Interviewer: How does a binder grip a site that mixes greasy tryptophan rings with charged side chains, mostly on loops? The target is a ClpX-type ZB domain-containing protein from a Deltaproteobacteria bacterium.

Target sequence: MSDIQEDWRLQGQEWLREELLRYEQYKPQKAGSEHDHCEFCWTRFRTVAKEGVATEGYVTPDRRWICESCYEDFKLLFDWILEI

Starting nanobody: EVQLVESGGGLVQAGGSLRLSCAASGRTSGINAMGWFRQAPGKERTFVAFIIWWDGSTYYADSVKGRFTISRDNAKNTVYLQMNSLKPEDTAIYYCAALVRLSTGRNDTYWGQGTQVTVSS

Folding the sequences together gives this model.
Amino acid sequence: MSDIQEDWRLQGQEWLREELLRYEQYKPQKAGSEHDHCEFCWTRFRTVAKEGVATEGYVTPDRRWICESCYEDFKLLFDWILEI
Amino acid sequence: EVQLVESGGGLVQAGGSLRLSCAASGRTSGINAMGWFRQAPGKERTFVAFIIWWDGSTYYADSVKGRFTISRDNAKNTVYLQMNSLKPEDTAIYYCAALVRLSTGRNDTYWGQGTQVTVSS
């Protein structure tokens, strides 16, 4: 299931299984350092909207980001728990 | 929408080399990754290599590491696959693929038509 042969977004992210996720507006950990991307599809996260980037999504307690579409696609595979 | 056009396939002797190209056109601003898959007769399509579009990070199937090199030309929206030390088991249809974030926020994979690579012993 975590095999790139089945879906090339899957690259051994077992460490993300069962994580608590919060839905948030994107905020970089360091001001001016917008280097975050989706852990599955590499969509870049940015504070200012433009074509091809995400400005909000799901984030783990240690600030790893998952875009909305990858959340929907993989939430059952990873058994994520959504925190309000 | 993204259109992908492959070129560079052909017949080659074992030990030889080929270079595949794939040009993307249309709505290319959403491309996150481009890469190559291959399908041998009677087999499922399998991953070969891909490259992350903005930072150039590369990923390879174990079966091709050290022999194949993926690269990109961002100005031309083109990805290349340099295939060296070709073996008969590399014989397949090679498909270009693009992982695209659509304007709706969904992800989709776009595929080229494929280009045949045949490696004779």
């Amino acid at each position: 299931m975590s095999d790139i042969q089945e879906d090339w977004r899957l690259q051994g992210q077992e460490w993300l299984r069962e994580e608590l996720l919060r839905y948030e507006q994107y905020k970089p950990q360091k001001a001016g350092s917008e280097h975050d991307h989706c852990e599955f599809c590499w969509t870049r996260f940015r504070t200012v909207a433009k074509e091809g980037v995400a400005t909000e999504g799901y984030v783990t307690p240690d600030r790893r980001w998952i875009c909305e579409s990858c959340y929907e696609d993989f939430k059952l595979l990873f058994d994520w728990i959504l925190e309000i | 929408e993204v259109q992908l056009v492959e070129s560079g396939g052909g017949l080659v002797q074992a030990g030889g080399s080929l270079r595949l190209s794939c040009a993307a056109s249309g709505r290319t601003s959403g491309i996150n990754a481009m890469g190559w898959f291959r399908q041998a007769p009677g087999k499922e399509r399998t991953f070969v290599a891909f490259i992350i579009w903005w930072d150039g990070s590369t990923y390879y199937a174990d079966s091709v590491k050290g022999r194949f090199t993926i690269s990109r030309d961002n100005a031309k929206n083109t990805v290349y696959l340099q295939m060296n030390s070709l073996k008969p088991e590399d014989t397949a249809i090679y498909y270009c693929a693009a992982l695209v974030r659509l304007s709706t926020g969904r992800n989709d994979t776009y595929w080229g038509q494929g280009t045949q690579v045949t490696v004779s012993s």

Designer: It has to cover the rings while giving nearby polar groups suitable partners. All structures and binding outcomes here are predictions, not measurements. Numbering runs sequentially along each chain, without an antibody scheme. Each round alters the nanobody's parent sequence, meaning the best design so far.

Interviewer: How does Y59R alter the interaction?

Designer: It is predicted to enhance it, so R59 enters the parent sequence. Tyrosine and arginine at this CDR2 position both only graze target Q11 and W42, so the contacts don't explain the gain.

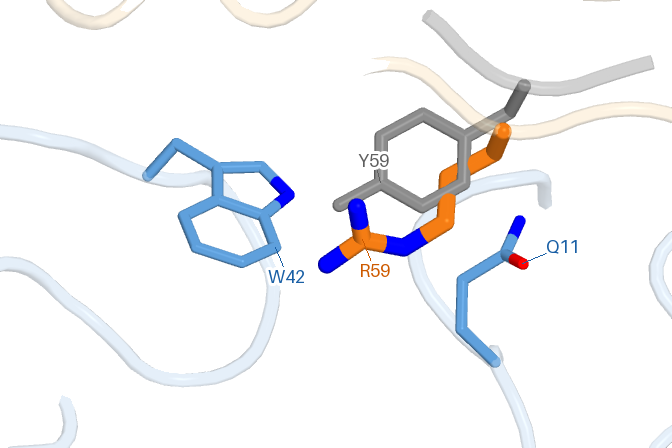
Y59R beside target Q11 and W42, with the old side chain gray, the new one orange and target residues blue. The close-ups each come from a single predicted structure, whose polar contacts are dashed; the text goes by what most predictions agree on, which may be fewer bonds.

Interviewer: Is N32Y enhancing, neutral or detrimental?

Designer: Strongly detrimental in the prediction, with no reliable bound arrangement. In CDR1, N32 hydrogen-bonds to target T43 and the C41 backbone while resting against W42. A bulky ring probably cannot reproduce that short polar link.

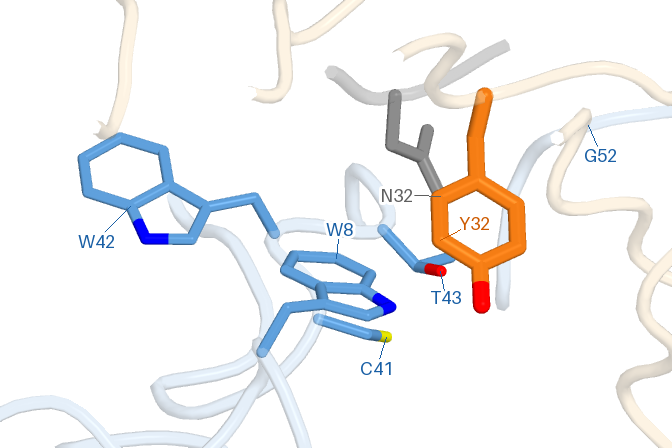
N32Y with target W8, C41, W42, T43 and G52.

Interviewer: Characterise the outcome of W54E/N107Y.

Designer: Severely impaired predicted binding, and the placement becomes uncertain. W54 in CDR2 lies against target R44, while N107 in CDR3 touches C41 and hydrogen-bonds to S69. Either the new charge or the added bulk could be responsible.

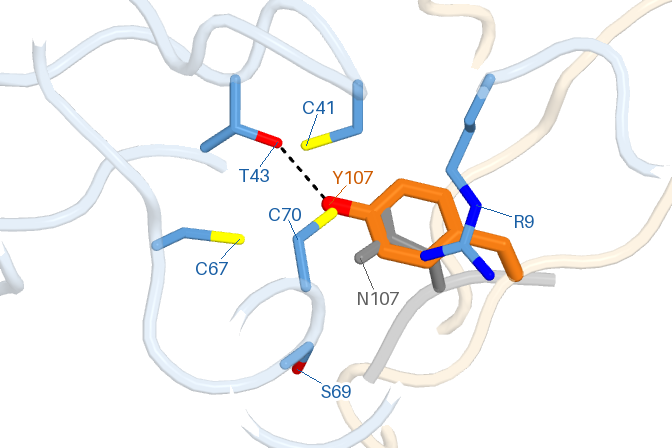
N107Y with target R9, C41, T43, C67, S69 and C70.

Interviewer: True or false: I52M/L99M/T109R boosts affinity.

Designer: False; predicted affinity plunges, and no dependable complex emerges. The parent's I52 covers target W42, L99 meets W8, R9 and C41, and T109 both touches and hydrogen-bonds to W8. Contacts with both tryptophans are at stake, but I can't single out a change.

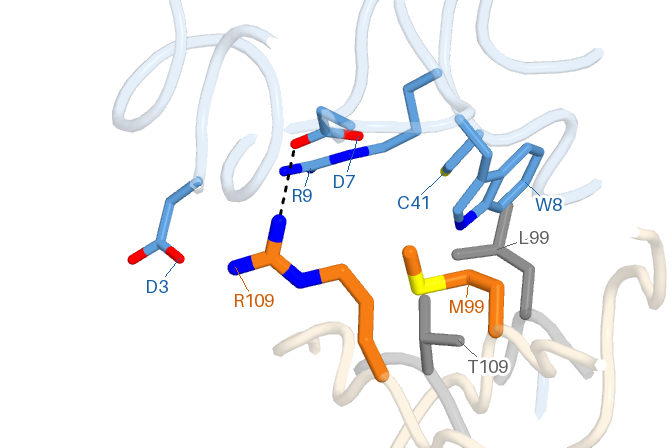
L99M and T109R with target D3, D7, W8, R9 and C41.

Interviewer: What does S29R do to the interaction?

Designer: The modelled interaction is diminished. S29 in CDR1 hydrogen-bonds to target E51, whereas arginine merely leans on it. Opposite charges don't guarantee a salt bridge, and the short hydroxyl seems better placed.

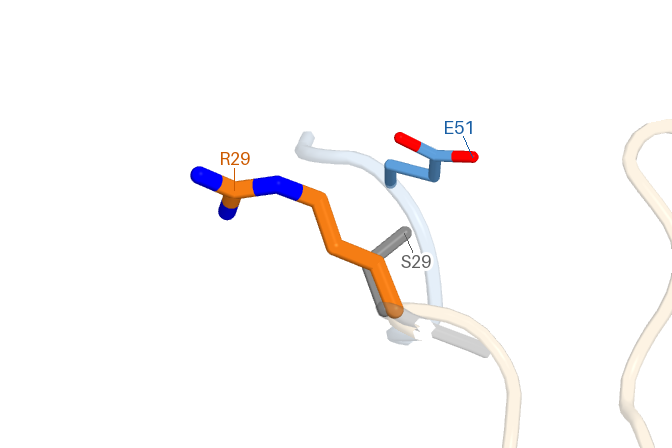
S29R beside target E51.

Interviewer: How would you classify G35V/N107W?

Designer: Highly detrimental as computed, with no trustworthy docking. Binder G35 just brushes target W8, and N107 sits against C41 and S69. Both changes add bulk, so crowding at either spot is plausible.

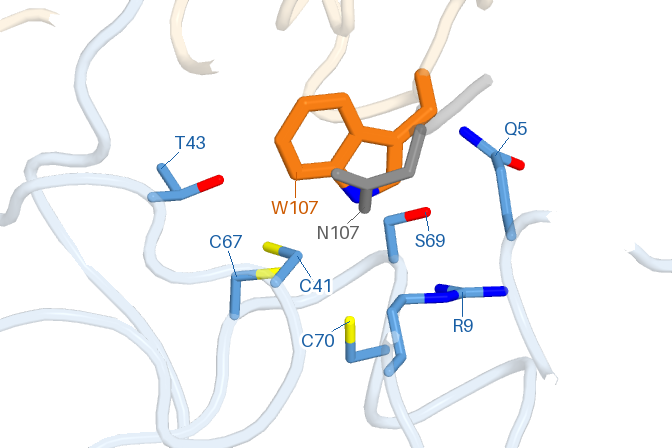
N107W with target Q5, R9, C41, T43, C67, S69 and C70.

Interviewer: And the binding outcome of G35Q?

Designer: Predicted binding is badly impaired, again without a settled position. This time the CDR1 glycine changes alone. Its value may lie in leaving room for target W8.

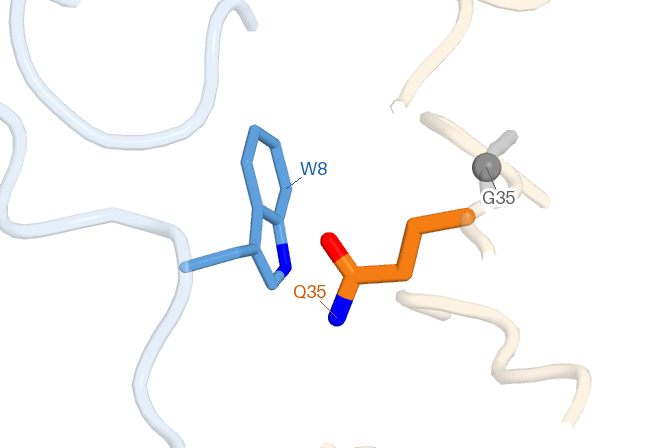
G35Q beside target W8.

Interviewer: True or false: S29T/F50L/N107I raises affinity.

Designer: True, predicted affinity goes up, and all three changes carry forward. Binder T29 only skims target E51, losing serine's hydrogen bond. In CDR2, F50 touches target W8 and Q11, whereas L50 spans W8 and W42. I107 gives up a side-chain hydrogen bond to target S69, keeps the backbone one and nestles against R9 and C41. Binder R27, N32 and R101 each shed some packing. Better nonpolar fit may outweigh those losses, though the credit is shared.

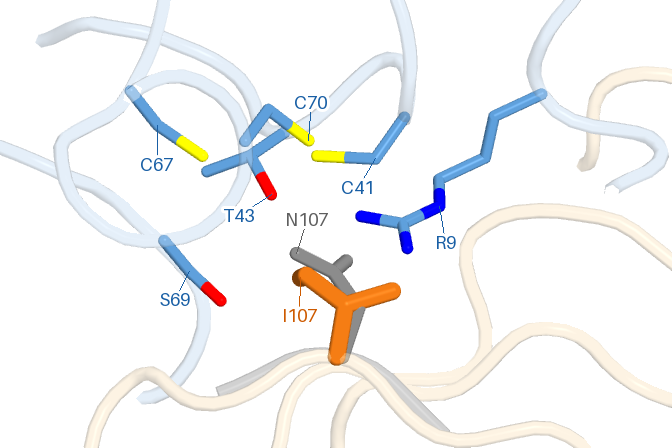
N107I with target R9, C41, T43, C67, S69 and C70.

Interviewer: How does A33E affect the interaction?

Designer: It is greatly diminished in the model, which cannot place the binder with confidence. A33 in CDR1 rests on target W42. Glutamate would probably force a larger, charged group into a snug nonpolar spot.

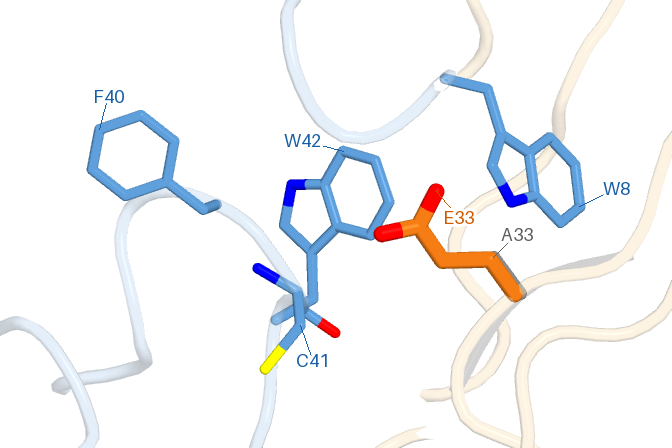
A33E laid onto the parent's pose, with target W8, F40, C41 and W42.

Interviewer: Is W54D enhancing, neutral or detrimental?

Designer: About neutral by prediction, so the parent keeps W54. Aspartate still touches target R44 and adds a salt bridge to it, while binder N32 regains contact with W42. The ion pair may only repay the cost of removing water and losing the ring.

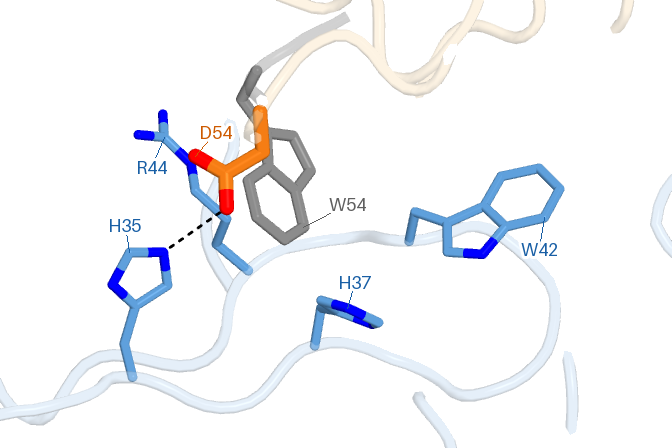
W54D with target H35, H37, W42 and R44.

Interviewer: Characterise N32S/I52E.

Designer: Sharply impaired computed binding, with no credible arrangement. Serine may be too short for N32's hydrogen bonds to target C41 and T43, and glutamate puts charge where I52 covers target W42. Either could suffice.

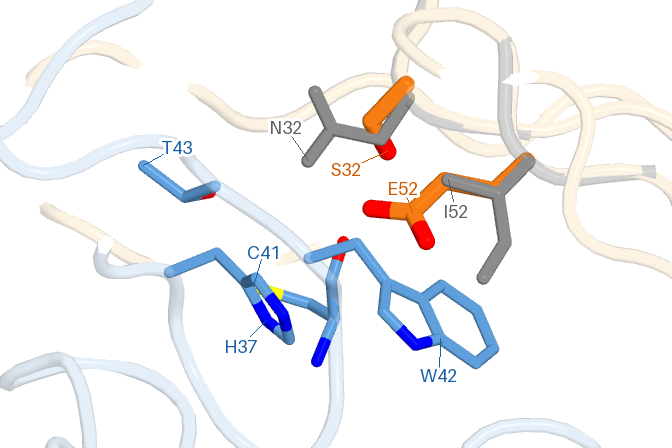
I52E and N32S laid onto the parent's pose, with target H37, C41, W42 and T43.

Interviewer: True or false: L99M/G105L increases affinity.

Designer: False; expected affinity falls steeply. M99 retains leucine's partners, target W8, R9, C41 and W42. G105 in CDR3 grazes target S69, whereas L105 reaches E68. Binder R101 leaves target G52 and hydrogen-bonds to T43 and S69. The loop may be rearranging, but these contacts don't account for so large a loss.

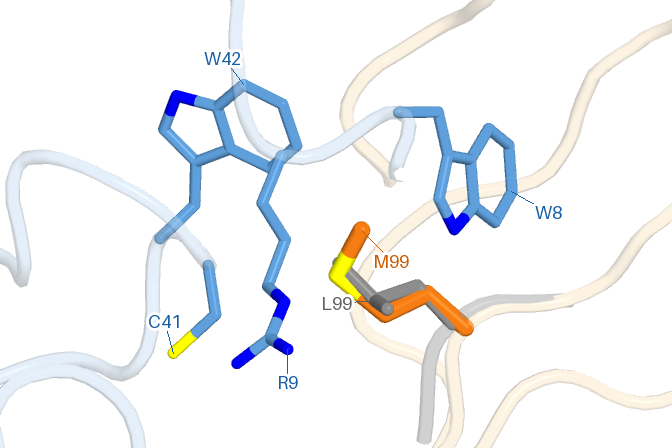
L99M with target W8, R9, C41 and W42.

Interviewer: How does W54L/I107V alter the interaction?

Designer: The predicted interaction is enhanced, and both changes join the parent sequence. L54 keeps tryptophan's contact with target R44 and adds H37. V107 trades packing against target R9 for S69, retaining C41 and the backbone hydrogen bond. Binder R106 gains hydrogen bonds to target S69, and framework F47 meets W8. The smaller side chains may together let the surfaces settle closer.

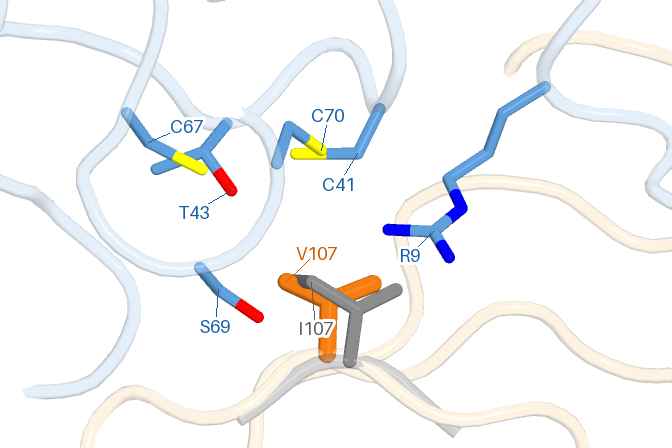
I107V with target R9, C41, T43, C67, S69 and C70.

Interviewer: Classify W53F/L54Y.

Designer: Roughly neutral in the model, and the parent stands. Neither ring at binder position 53 makes lasting target contact. Y54 keeps target H37 and swaps R44 for W42, apparently an even exchange.

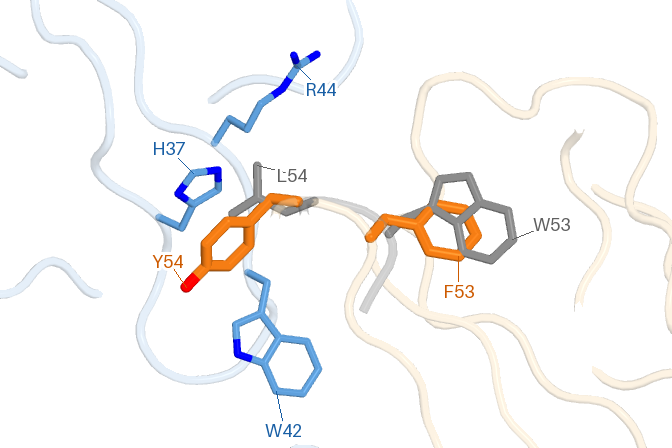
L54Y and W53F with target H37, W42 and R44.

Interviewer: What is the outcome of T29R/L54E/R101V?

Designer: Heavily impaired predicted binding, with the docking unresolved. In this parent, T29 hydrogen-bonds to target E51, L54 contacts H37 and R44, and R101 lies along T43 and G52. Arginine at 29 is already unfavorable on its own in an earlier parent, but the other changes may contribute.

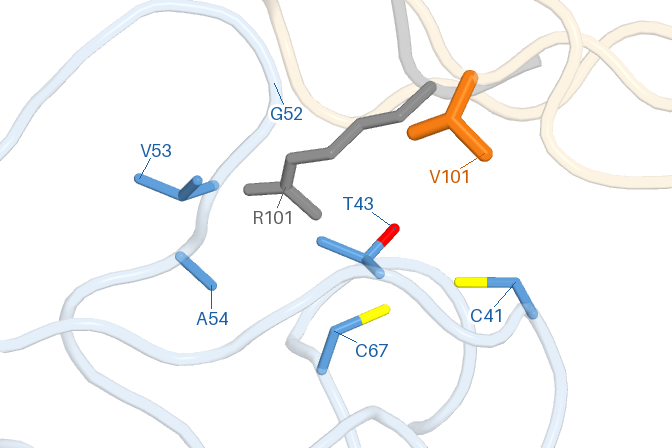
R101V with target C41, T43, G52, V53, A54 and C67.

Interviewer: True or false: L99F boosts affinity.

Designer: False; modelled affinity drops sharply and no firm placement remains. L99 in CDR3 fits among target W8, R9, C41 and W42. Phenylalanine is also hydrophobic, so its broad, rigid shape is the likely problem.

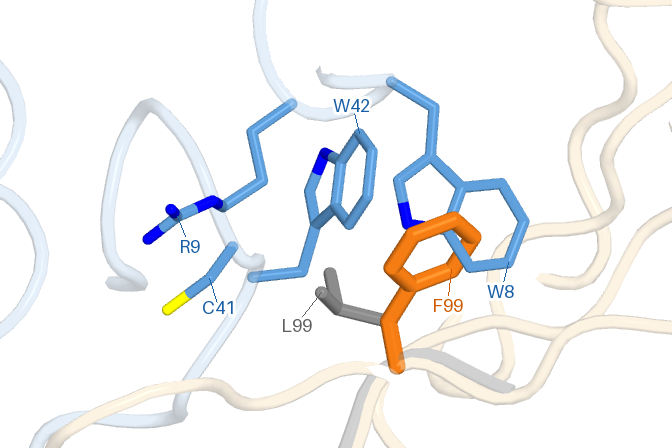
L99F laid onto the parent's pose, with target W8, R9, C41 and W42.

Interviewer: What does V107H do to the interaction?

Designer: It is greatly diminished in the prediction. Histidine hydrogen-bonds to target R9 and S69 and still touches C41, but loses valine's packing against S69. Binder F47 and L50 pick up target Q11, and R101 bonds to T43. However, binder R27 loses its E51 salt bridge, F47 leaves W8, and R106 loses its bond to the S69 backbone. The ring seems to shift the whole interface at a net cost.

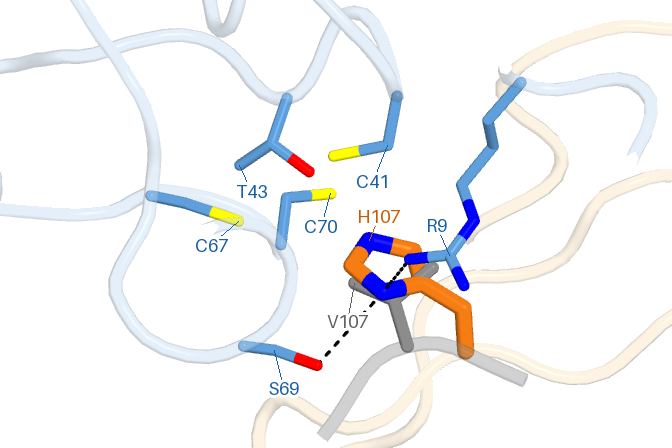
V107H with target R9, C41, T43, C67, S69 and C70.

Interviewer: Enhancing, neutral or detrimental: A98P?

Designer: Very detrimental as computed, leaving no convincing complex. Binder A98 has only glancing contact with target W8. Proline restricts the backbone and removes its amide hydrogen, which may distort CDR3 right beside L99.

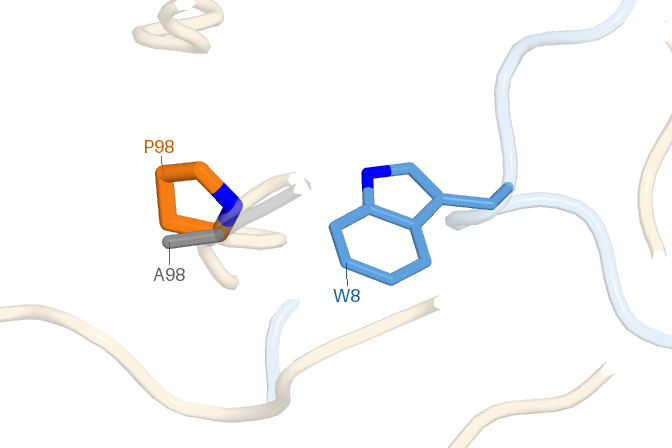
A98P laid onto the parent's pose, beside target W8.

Interviewer: Which design comes out best overall?

Designer: The one carrying S29T/F50L/W54L/Y59R/N107V. Its predicted binding is far better than the starting nanobody's, and its interface is modelled with confidence.

Final sequence: EVQLVESGGGLVQAGGSLRLSCAASGRTTGINAMGWFRQAPGKERTFVALIIWLDGSTRYADSVKGRFTISRDNAKNTVYLQMNSLKPEDTAIYYCAALVRLSTGRVDTYWGQGTQVTVSS

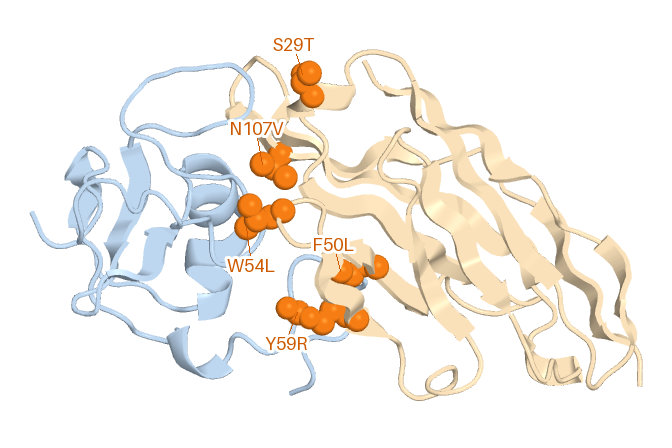
The whole final complex, with the target pale blue, the binder pale orange and side chains that differ from the start as orange spheres.

Interviewer: So what does this target want from a binder?

Designer: The predictions favor a close nonpolar fit around target W8 and W42. Binder L50 and L99 span both rings, F37, F47, A97 and T109 meet W8, and A33 and I52 meet W42. They also favor a compact branched residue at binder 107, against target C41 and S69. Binder 54 is more tolerant, with leucine and tyrosine faring alike, and arginine is preferred to tyrosine at 59 for unclear reasons.

Around that core, the best model keeps binder N32 bonded to target C41 and T43, R27 and a short hydroxyl at 29 facing E51, R101 along T43 and G52, and R106 paired with S69 and D73. The predictions argue against rings at binder 32, 99 or 107, glutamate at 33, added bulk at 35, arginine at 29 and proline at 98.